# Refining a minibinder against ferrous iron transport protein A

The starting design is an 88-residue minibinder with no reliably predicted way of sitting on its target, ferrous iron transport protein A from Clostridia incertae sedis. All structures and binding outcomes here are computed, not measured.

Target sequence: MALGSAGAIVRLGESGAMRRRLLDIGFTQGAQVRCELASPSGDPRAYRVRGTLVALRQENARNIFVEG

Starting design: QNFTEYKIRIIADGKTITIYFLLSPEDVVIIILEDDEGPGPALRFDIKEEKKLALSVLRKIRKLAKKSKSKEAEEIVEEVIEIVESIQ

A model of the two together, with the target as the first chain:
């Protein structure tokens, strides 16, 4: 997901504890996610979901599938 | 987005916590907390409206840096605090 772009979650590719953590944070199907900023090096990046700002590295973010 | 980045690493109870401070020319401060387990909180402050809250969080982070006995981390956090205090 590019800096400044947004999309609605269609699927999480994560499993186990990471999936549960992402769901608890609010990365649920249909939730709007926006990439609001990136560190100067490009990773981690901050994503807004359900009003919460969450830092994810690309390795985790690439498993959050969005439509939009 | 032209962020100046400050970064500290502290060790608490066997865990390494990396904290990023991203400061913009528009007086926005973003604090990212990251540990070995992945997703972590990020906090965004518009300093002109939220200075008091931002300083409260920064002072808590300074306390953690003191607890970890990292003088380098403590000095970096104090520099960020001084910058934030200087913003009108």
């Amino acid at each position: 997901m590019a800096l400044g772009s947004a999309g609605a979650i269609v699927r999480l590719g994560e499993s186990g504890a990471m999936r549960r953590r992402l769901l608890d944070i609010g990365f649920t199907q249909g939730a709007q996610v926006r990439c609001e900023l990136a560190s100067p090096s490009g990773d981690p990046r901050a994503y807004r979901v359900r009003g919460t700002l969450v830092a994810l590295r690309q390795e985790n973010a690439r498993n959050i599938f969005v439509e939009g | 987005q032209n962020f100046t980045e400050y970064k500290i690493r502290i060790i608490a109870d066997g865990k390494t916590i990396t904290i990023y401070f991203l400061l913009s020319p528009e007086d926005v401060v973003i604090i990212i907390l990251e540990d070995d387990e992945g997703p972590g909180p990020a906090l965004r402050f518009d300093i002109k409206e939220e200075k008091k809250l931002a300083l409260s969080v920064l002072r808590k982070i300074r306390k953690l840096a003191k607890k970890s006995k990292s003088k380098e981390a403590e000095e970096i956090v104090e520099e960020v605090i001084e910058i934030v205090e200087s913003i009108q």

Each candidate is made from the best design so far, called the baseline, and is compared with it.

Candidate 1. E5N replaces Glu5, in the binder's first strand, with a shorter, neutral asparagine. Without a settled pose, the glutamate has no contacts to assign. The E5N variant is predicted to lose affinity. Its placement is also uncertain, so the structure offers no explanation.

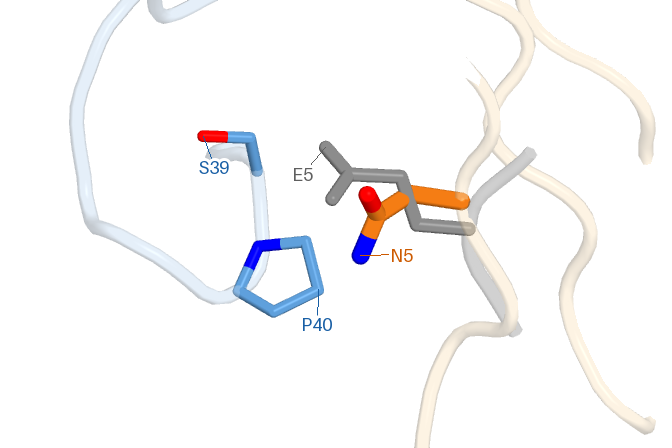
E5N beside target Ser39 and Pro40, with the old side chain gray, the new one orange and target residues blue. In every panel, a dashed line is a polar contact in that particular model; the description keeps to bonds found in a majority of the models.

Candidate 2. A42E puts a charged glutamate in the fourth strand in place of Ala42, whose partners are unknown. If A42E is tested, it is expected to come out behind the baseline. No clear pose emerges, though the position may dislike the charge or the extra length.

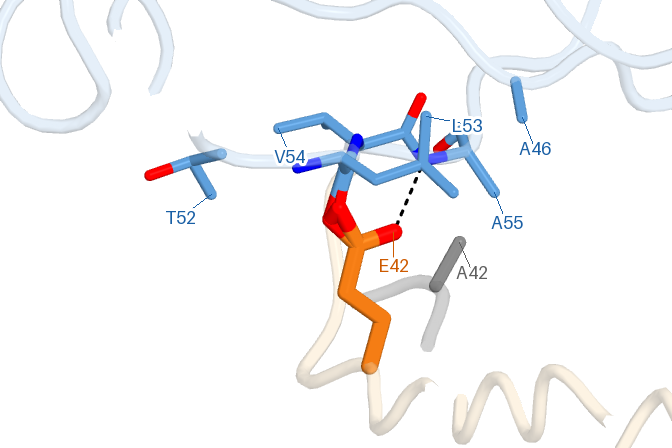
A42E with target Ala46 and the stretch from Thr52 to Ala55.

Candidate 3. R44I trades Arg44, another fourth-strand residue without defined contacts, for a branched hydrophobic side chain. The way I read the prediction, R44I is a loss for binding. The binder still has no dependable placement, which leaves the cause open.

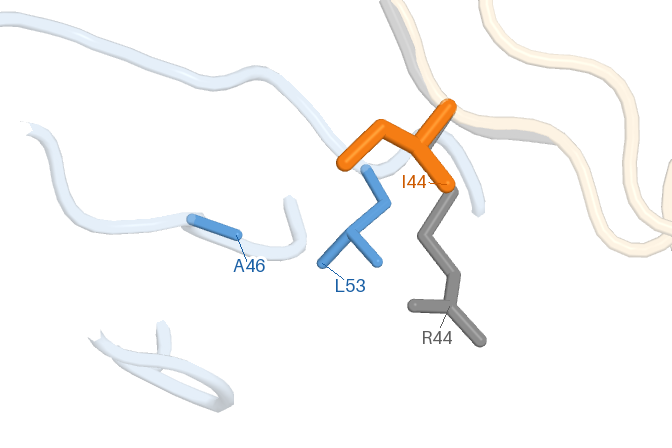
R44I near target Ala46 and Leu53, with the old binder laid onto the new pose.

Candidate 4. L22N makes a second-strand leucine polar, while G40D gives a loop glycine an acidic side chain. Neither original residue has an established partner. The double mutant is predicted to bind less avidly than the baseline. Its pose remains unresolved, and the two effects cannot be separated.

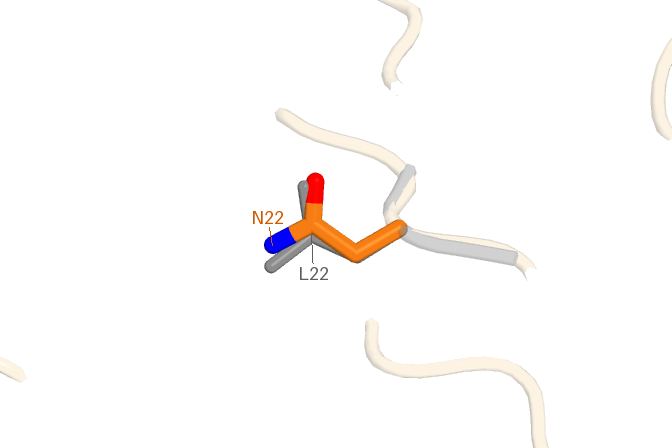
L22N, with the old binder laid onto the new pose and no target residue close enough to draw.

Candidate 5. E37A trims Glu37, a loop residue with no known contacts, to alanine. In this mutant, modelled target binding is roughly preserved. There is still no trustworthy pose to interpret, and the starting design remains the baseline.

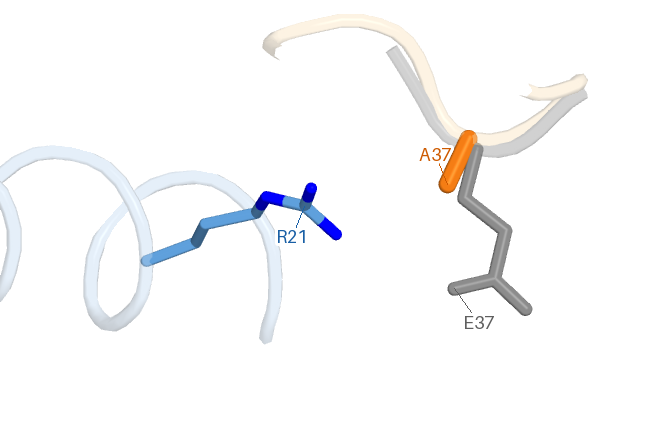
E37A alongside target Arg21.

Candidate 6. A42V adds two methyl groups to Ala42, which has no assigned partners. For the binder carrying A42V, the computed association is favored over the baseline. A confident pose appears, with Val42 resting against target Ala46, Leu53, Val54 and Ala55. Valine suits a strand and probably fills this hydrophobic patch better than alanine, whereas the earlier glutamate would have brought a charge to it. A42V is carried forward.

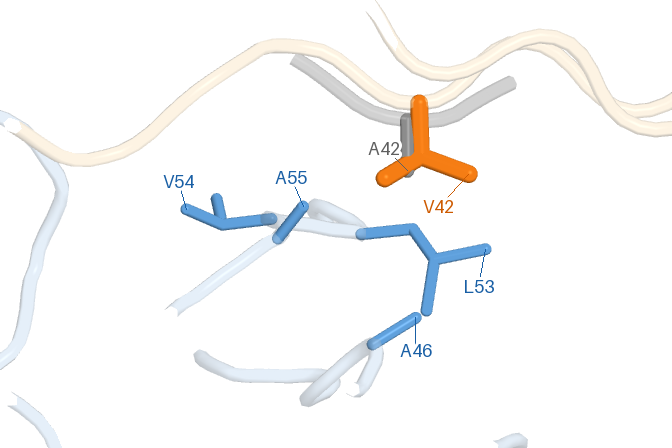
A42V with target Ala46, Leu53, Val54 and Ala55.

Candidate 7. E5R reverses the charge of Glu5, which now lies against target Pro40, and L22I reshapes the binder's Leu22, which touches target Ser39. This variant is predicted to lose a great deal of affinity. The defined pose disappears. Either change could upset the fit against that target loop, and neither is kept.

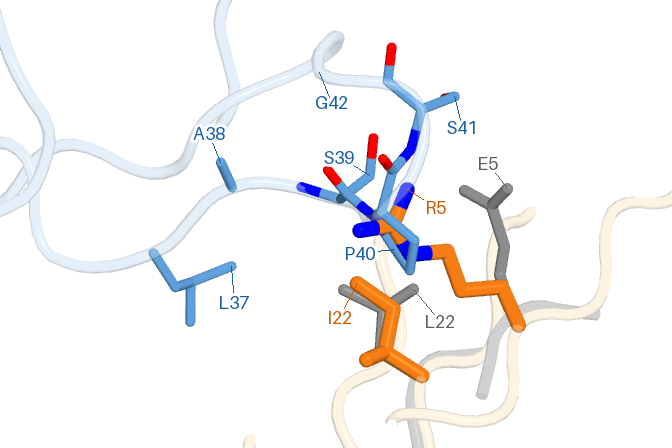
E5R and L22I near target Leu37 through Gly42, with the variant laid onto the earlier design's pose.

Candidate 8. E5L places a hydrophobic leucine where Glu5 meets target Pro40. If tested, it is expected to finish far behind the baseline. The binder again loses its clear placement, this time through position 5 alone. Together with the asparagine and arginine candidates, this suggests that glutamate's reach and acidic tip suit the site.

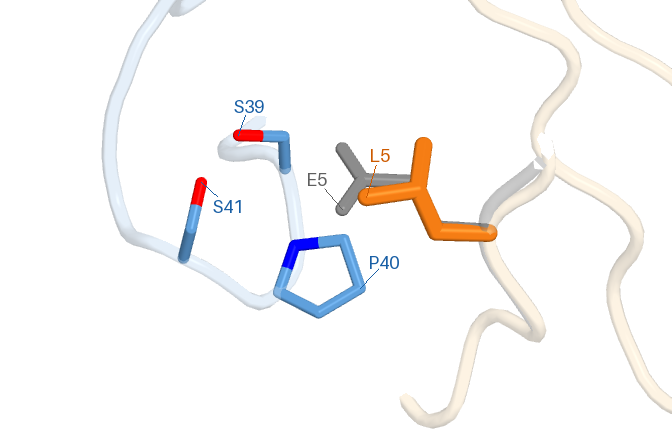
E5L beside target Ser39, Pro40 and Ser41.

Candidate 9. G40W adds a bulky tryptophan at Gly40, whose backbone forms a hydrogen bond with the backbone of target Ala55. As I see it, G40W is a non-event for predicted binding. The bond survives, and the tryptophan leans on target Ala55, Leu56 and Arg57 while nearby contacts rearrange. The extra packing may be offset by those shifts or by the loss of glycine's flexibility. Gly40 stays.

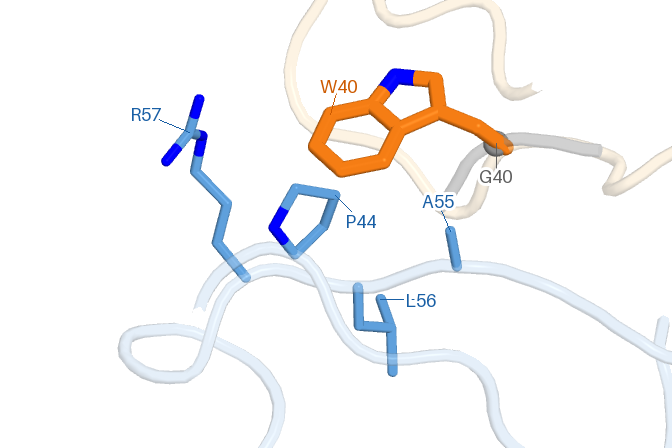
G40W with target Pro44, Ala55, Leu56 and Arg57.

Candidate 10. L22F enlarges the leucine touching target Ser39, and E34D shortens Glu34, a third-strand residue that lies against target Arg57 and forms a salt bridge with it. The double mutant is expected to bind more avidly than the baseline. Phe22 reaches both Ser39 and Pro40 on the target, while Asp34 gives up the salt bridge and only grazes Arg57. Among other shifts, binder Thr18 gains a hydrogen bond to that arginine. The ring's broader coverage is a plausible reason for the gain, but neither change is tried alone. Both join the baseline.

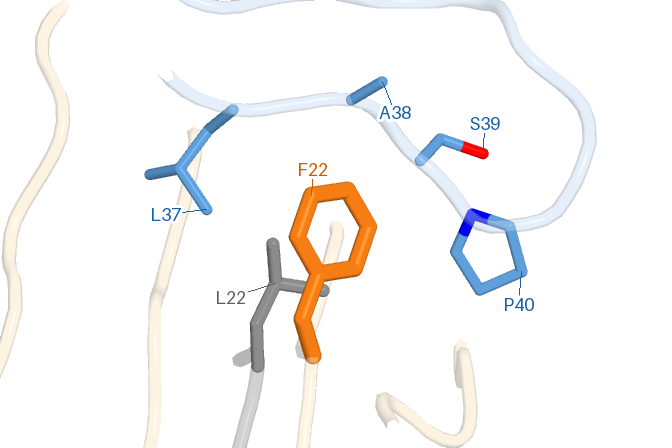
L22F beside target Leu37, Ala38, Ser39 and Pro40.

Candidate 11. P39I substitutes isoleucine for the loop residue Pro39, which nestles against target Arg21, Leu22, Ile25 and Leu56. In this mutant, computed target binding is sharply diminished. Ile39 picks up target Met18 but loses Ile25, and binder Gln1 lets go of target Leu3, Leu37 and Ala38, although other contacts form. Proline's ring may hold the loop in a shape that seats the whole binder. The change is dropped.

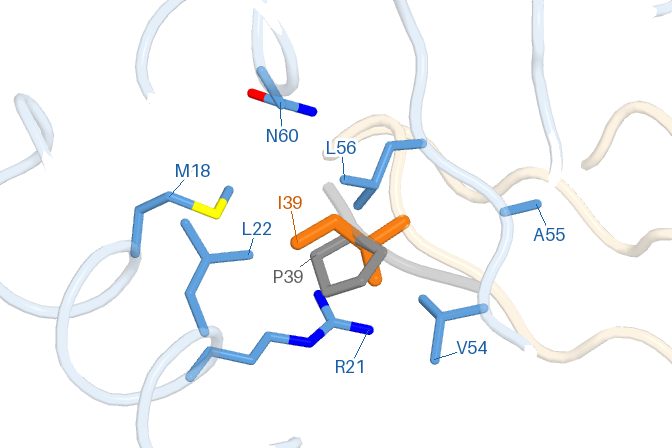
P39I among target residues including Met18, Arg21, Leu22 and Leu56.

Candidate 12. D34V replaces Asp34, which only brushes target Arg57, with valine. For the binder carrying D34V, predicted association is favored over the baseline. Val34 makes no lasting target contact, but binder Asp36 now holds Arg57 through a salt bridge and a hydrogen bond from its own backbone. Thr18 loses its bond to that arginine, and Pro39 trades target Leu56 for Met18. The benefit seems indirect: valine may steady the strand and so position the following loop. D34V is carried forward.

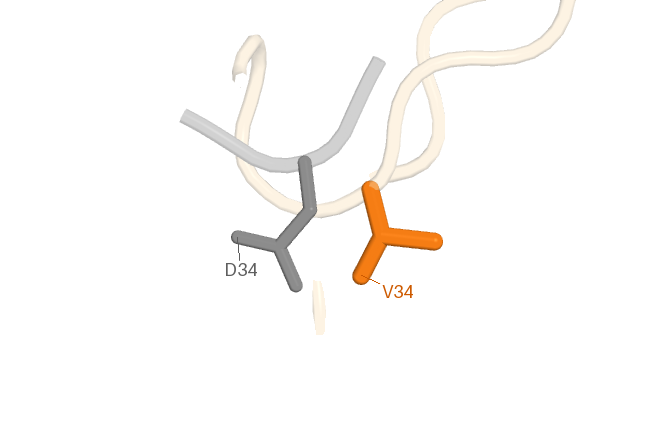
D34V, with no target residue near enough to draw.

Candidate 13. P39I is made on the updated baseline, where Pro39 touches target Met18, Arg21 and Ile25. The variant is predicted to lose much of its affinity. Ile39 contacts target Met18, Ile25 and Leu56, but Asp36 loses both links to Arg57. New polar contacts from binder Glu37 and Gly38 apparently do not compensate. Two large losses in different backgrounds suggest that proline's backbone constraint matters, and Pro39 stays.

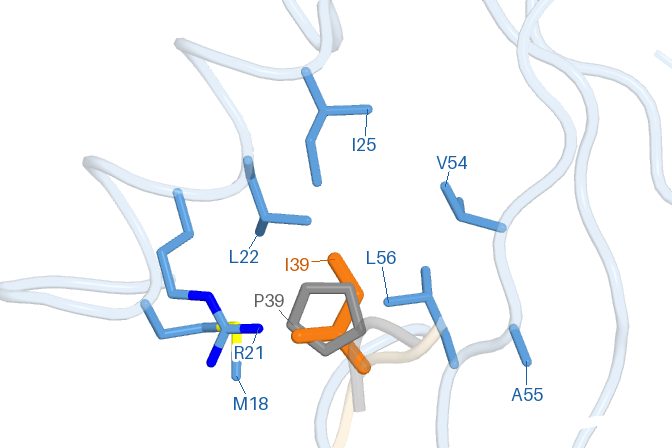
P39I among target residues including Met18, Arg21, Ile25 and Leu56.

Candidate 14. L33I moves the branch point of Leu33, a third-strand residue lying against target Pro44 and Arg57. If L33I is tested, it is expected to fall far behind the baseline. Ile33 loses both contacts and merely skims target Ala55, while the Asp36 backbone no longer bonds to Arg57. Leucine branches farther from the backbone, which probably puts its bulk where this surface needs it. Leu33 is retained.

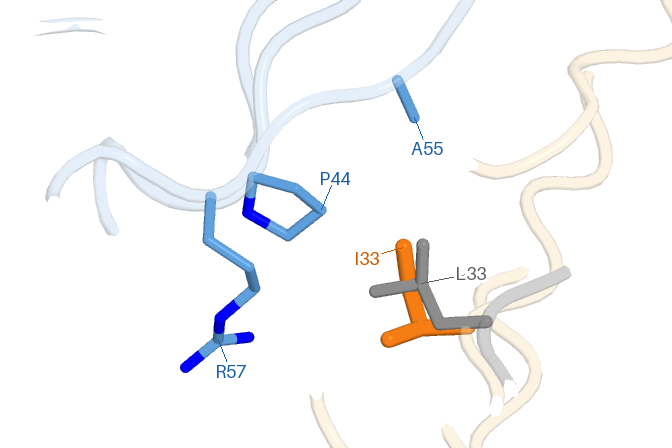
L33I with target Pro44, Ala55 and Arg57.

Candidate 15. I47L makes the opposite swap at Ile47, a loop residue with no persistent target contact. To my eye, the prediction makes I47L neutral for binding. Leucine does not engage the target either, which likely explains the tolerance. The baseline is unchanged.

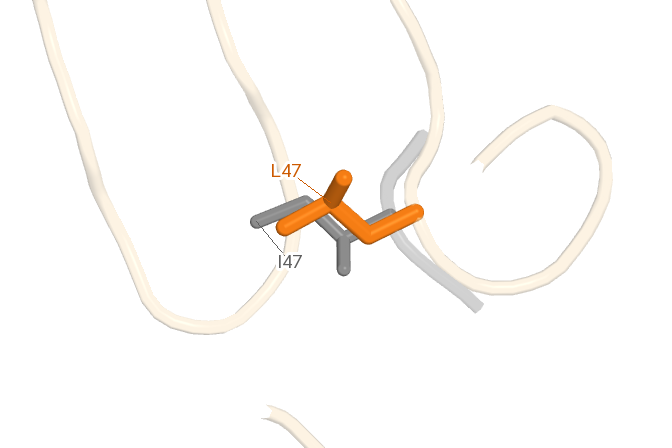
I47L, with no target residue within drawing distance.

Candidate 16. R9K keeps the positive charge of Arg9, a first-strand residue with no regular partner on the target. The R9K mutant is expected to bind about as well as the baseline. Lys9 also stays out of the interface, and an added contact between binder Tyr20 and target Arg57 brings no evident advantage. The change is not kept.

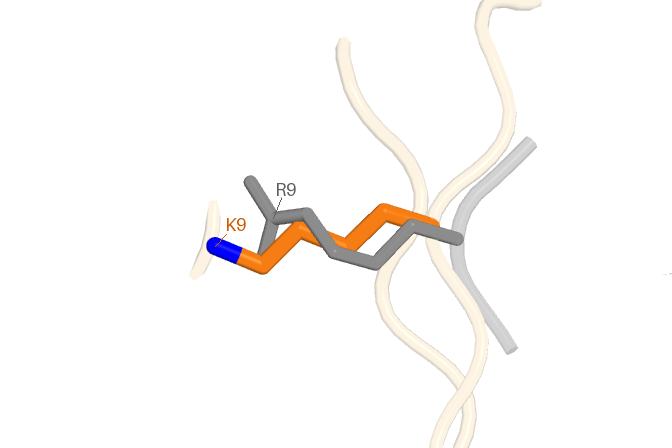
R9K, with no target residue close enough to show.

The best design overall carries L22F, E34V and A42V, with position 34 reaching valine by way of aspartate. It is predicted to bind far better than the starting design, through a confidently modelled interface.

Final design: QNFTEYKIRIIADGKTITIYFFLSPEDVVIIILVDDEGPGPVLRFDIKEEKKLALSVLRKIRKLAKKSKSKEAEEIVEEVIEIVESIQ

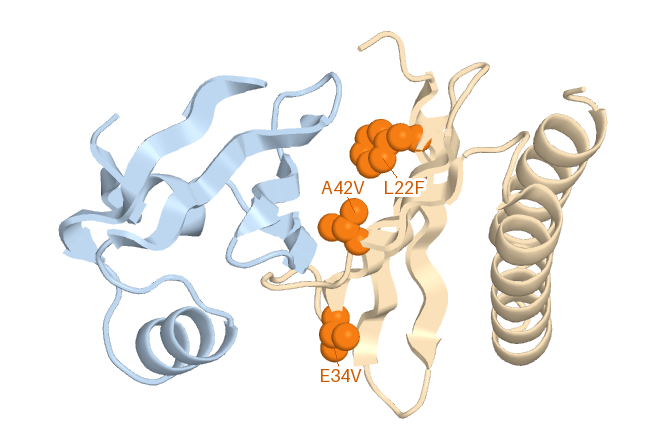
The final complex, with the target pale blue, the binder pale orange and side chains that differ from the start as orange spheres.

So what does this target want from a binder? The predictions favor a compact hydrophobic side chain at binder position 42, where valine covers target Ala46, Leu53, Val54 and Ala55. Binder Ile31 also touches Ala55, and Gly40 bonds to its backbone, a link that tryptophan preserves without improving predicted binding. Next door, the models prefer the constrained Pro39 against the target's helical Met18, Arg21 and Ile25.

Along target Leu37 to Pro40, the favored arrangement mixes polar and hydrophobic contacts. In the final model, binder Glu5 forms a hydrogen bond with Ser39 and rests on Pro40, while Gln1, Phe3 and Val29 gather around Leu37. The binder's aromatic Phe22 spans all three target residues, though its own contribution is never isolated. Target Arg57 is met by the acidic Asp36, a hydrogen bond from Tyr20 and packing from Leu33, with the last two also covering target Pro44. At binder position 34, strand-friendly valine is preferred to aspartate even without a steady contact.

The predictions argue against replacing Glu5, putting glutamate at position 42, or using isoleucine at position 33 or 39. R44I and the L22N and G40D pair are also disfavored, though only tried before a clear pose exists. Conservative swaps appear harmless at positions 9 and 47, off the interface, but within it even moving a methyl group can carry a large predicted cost.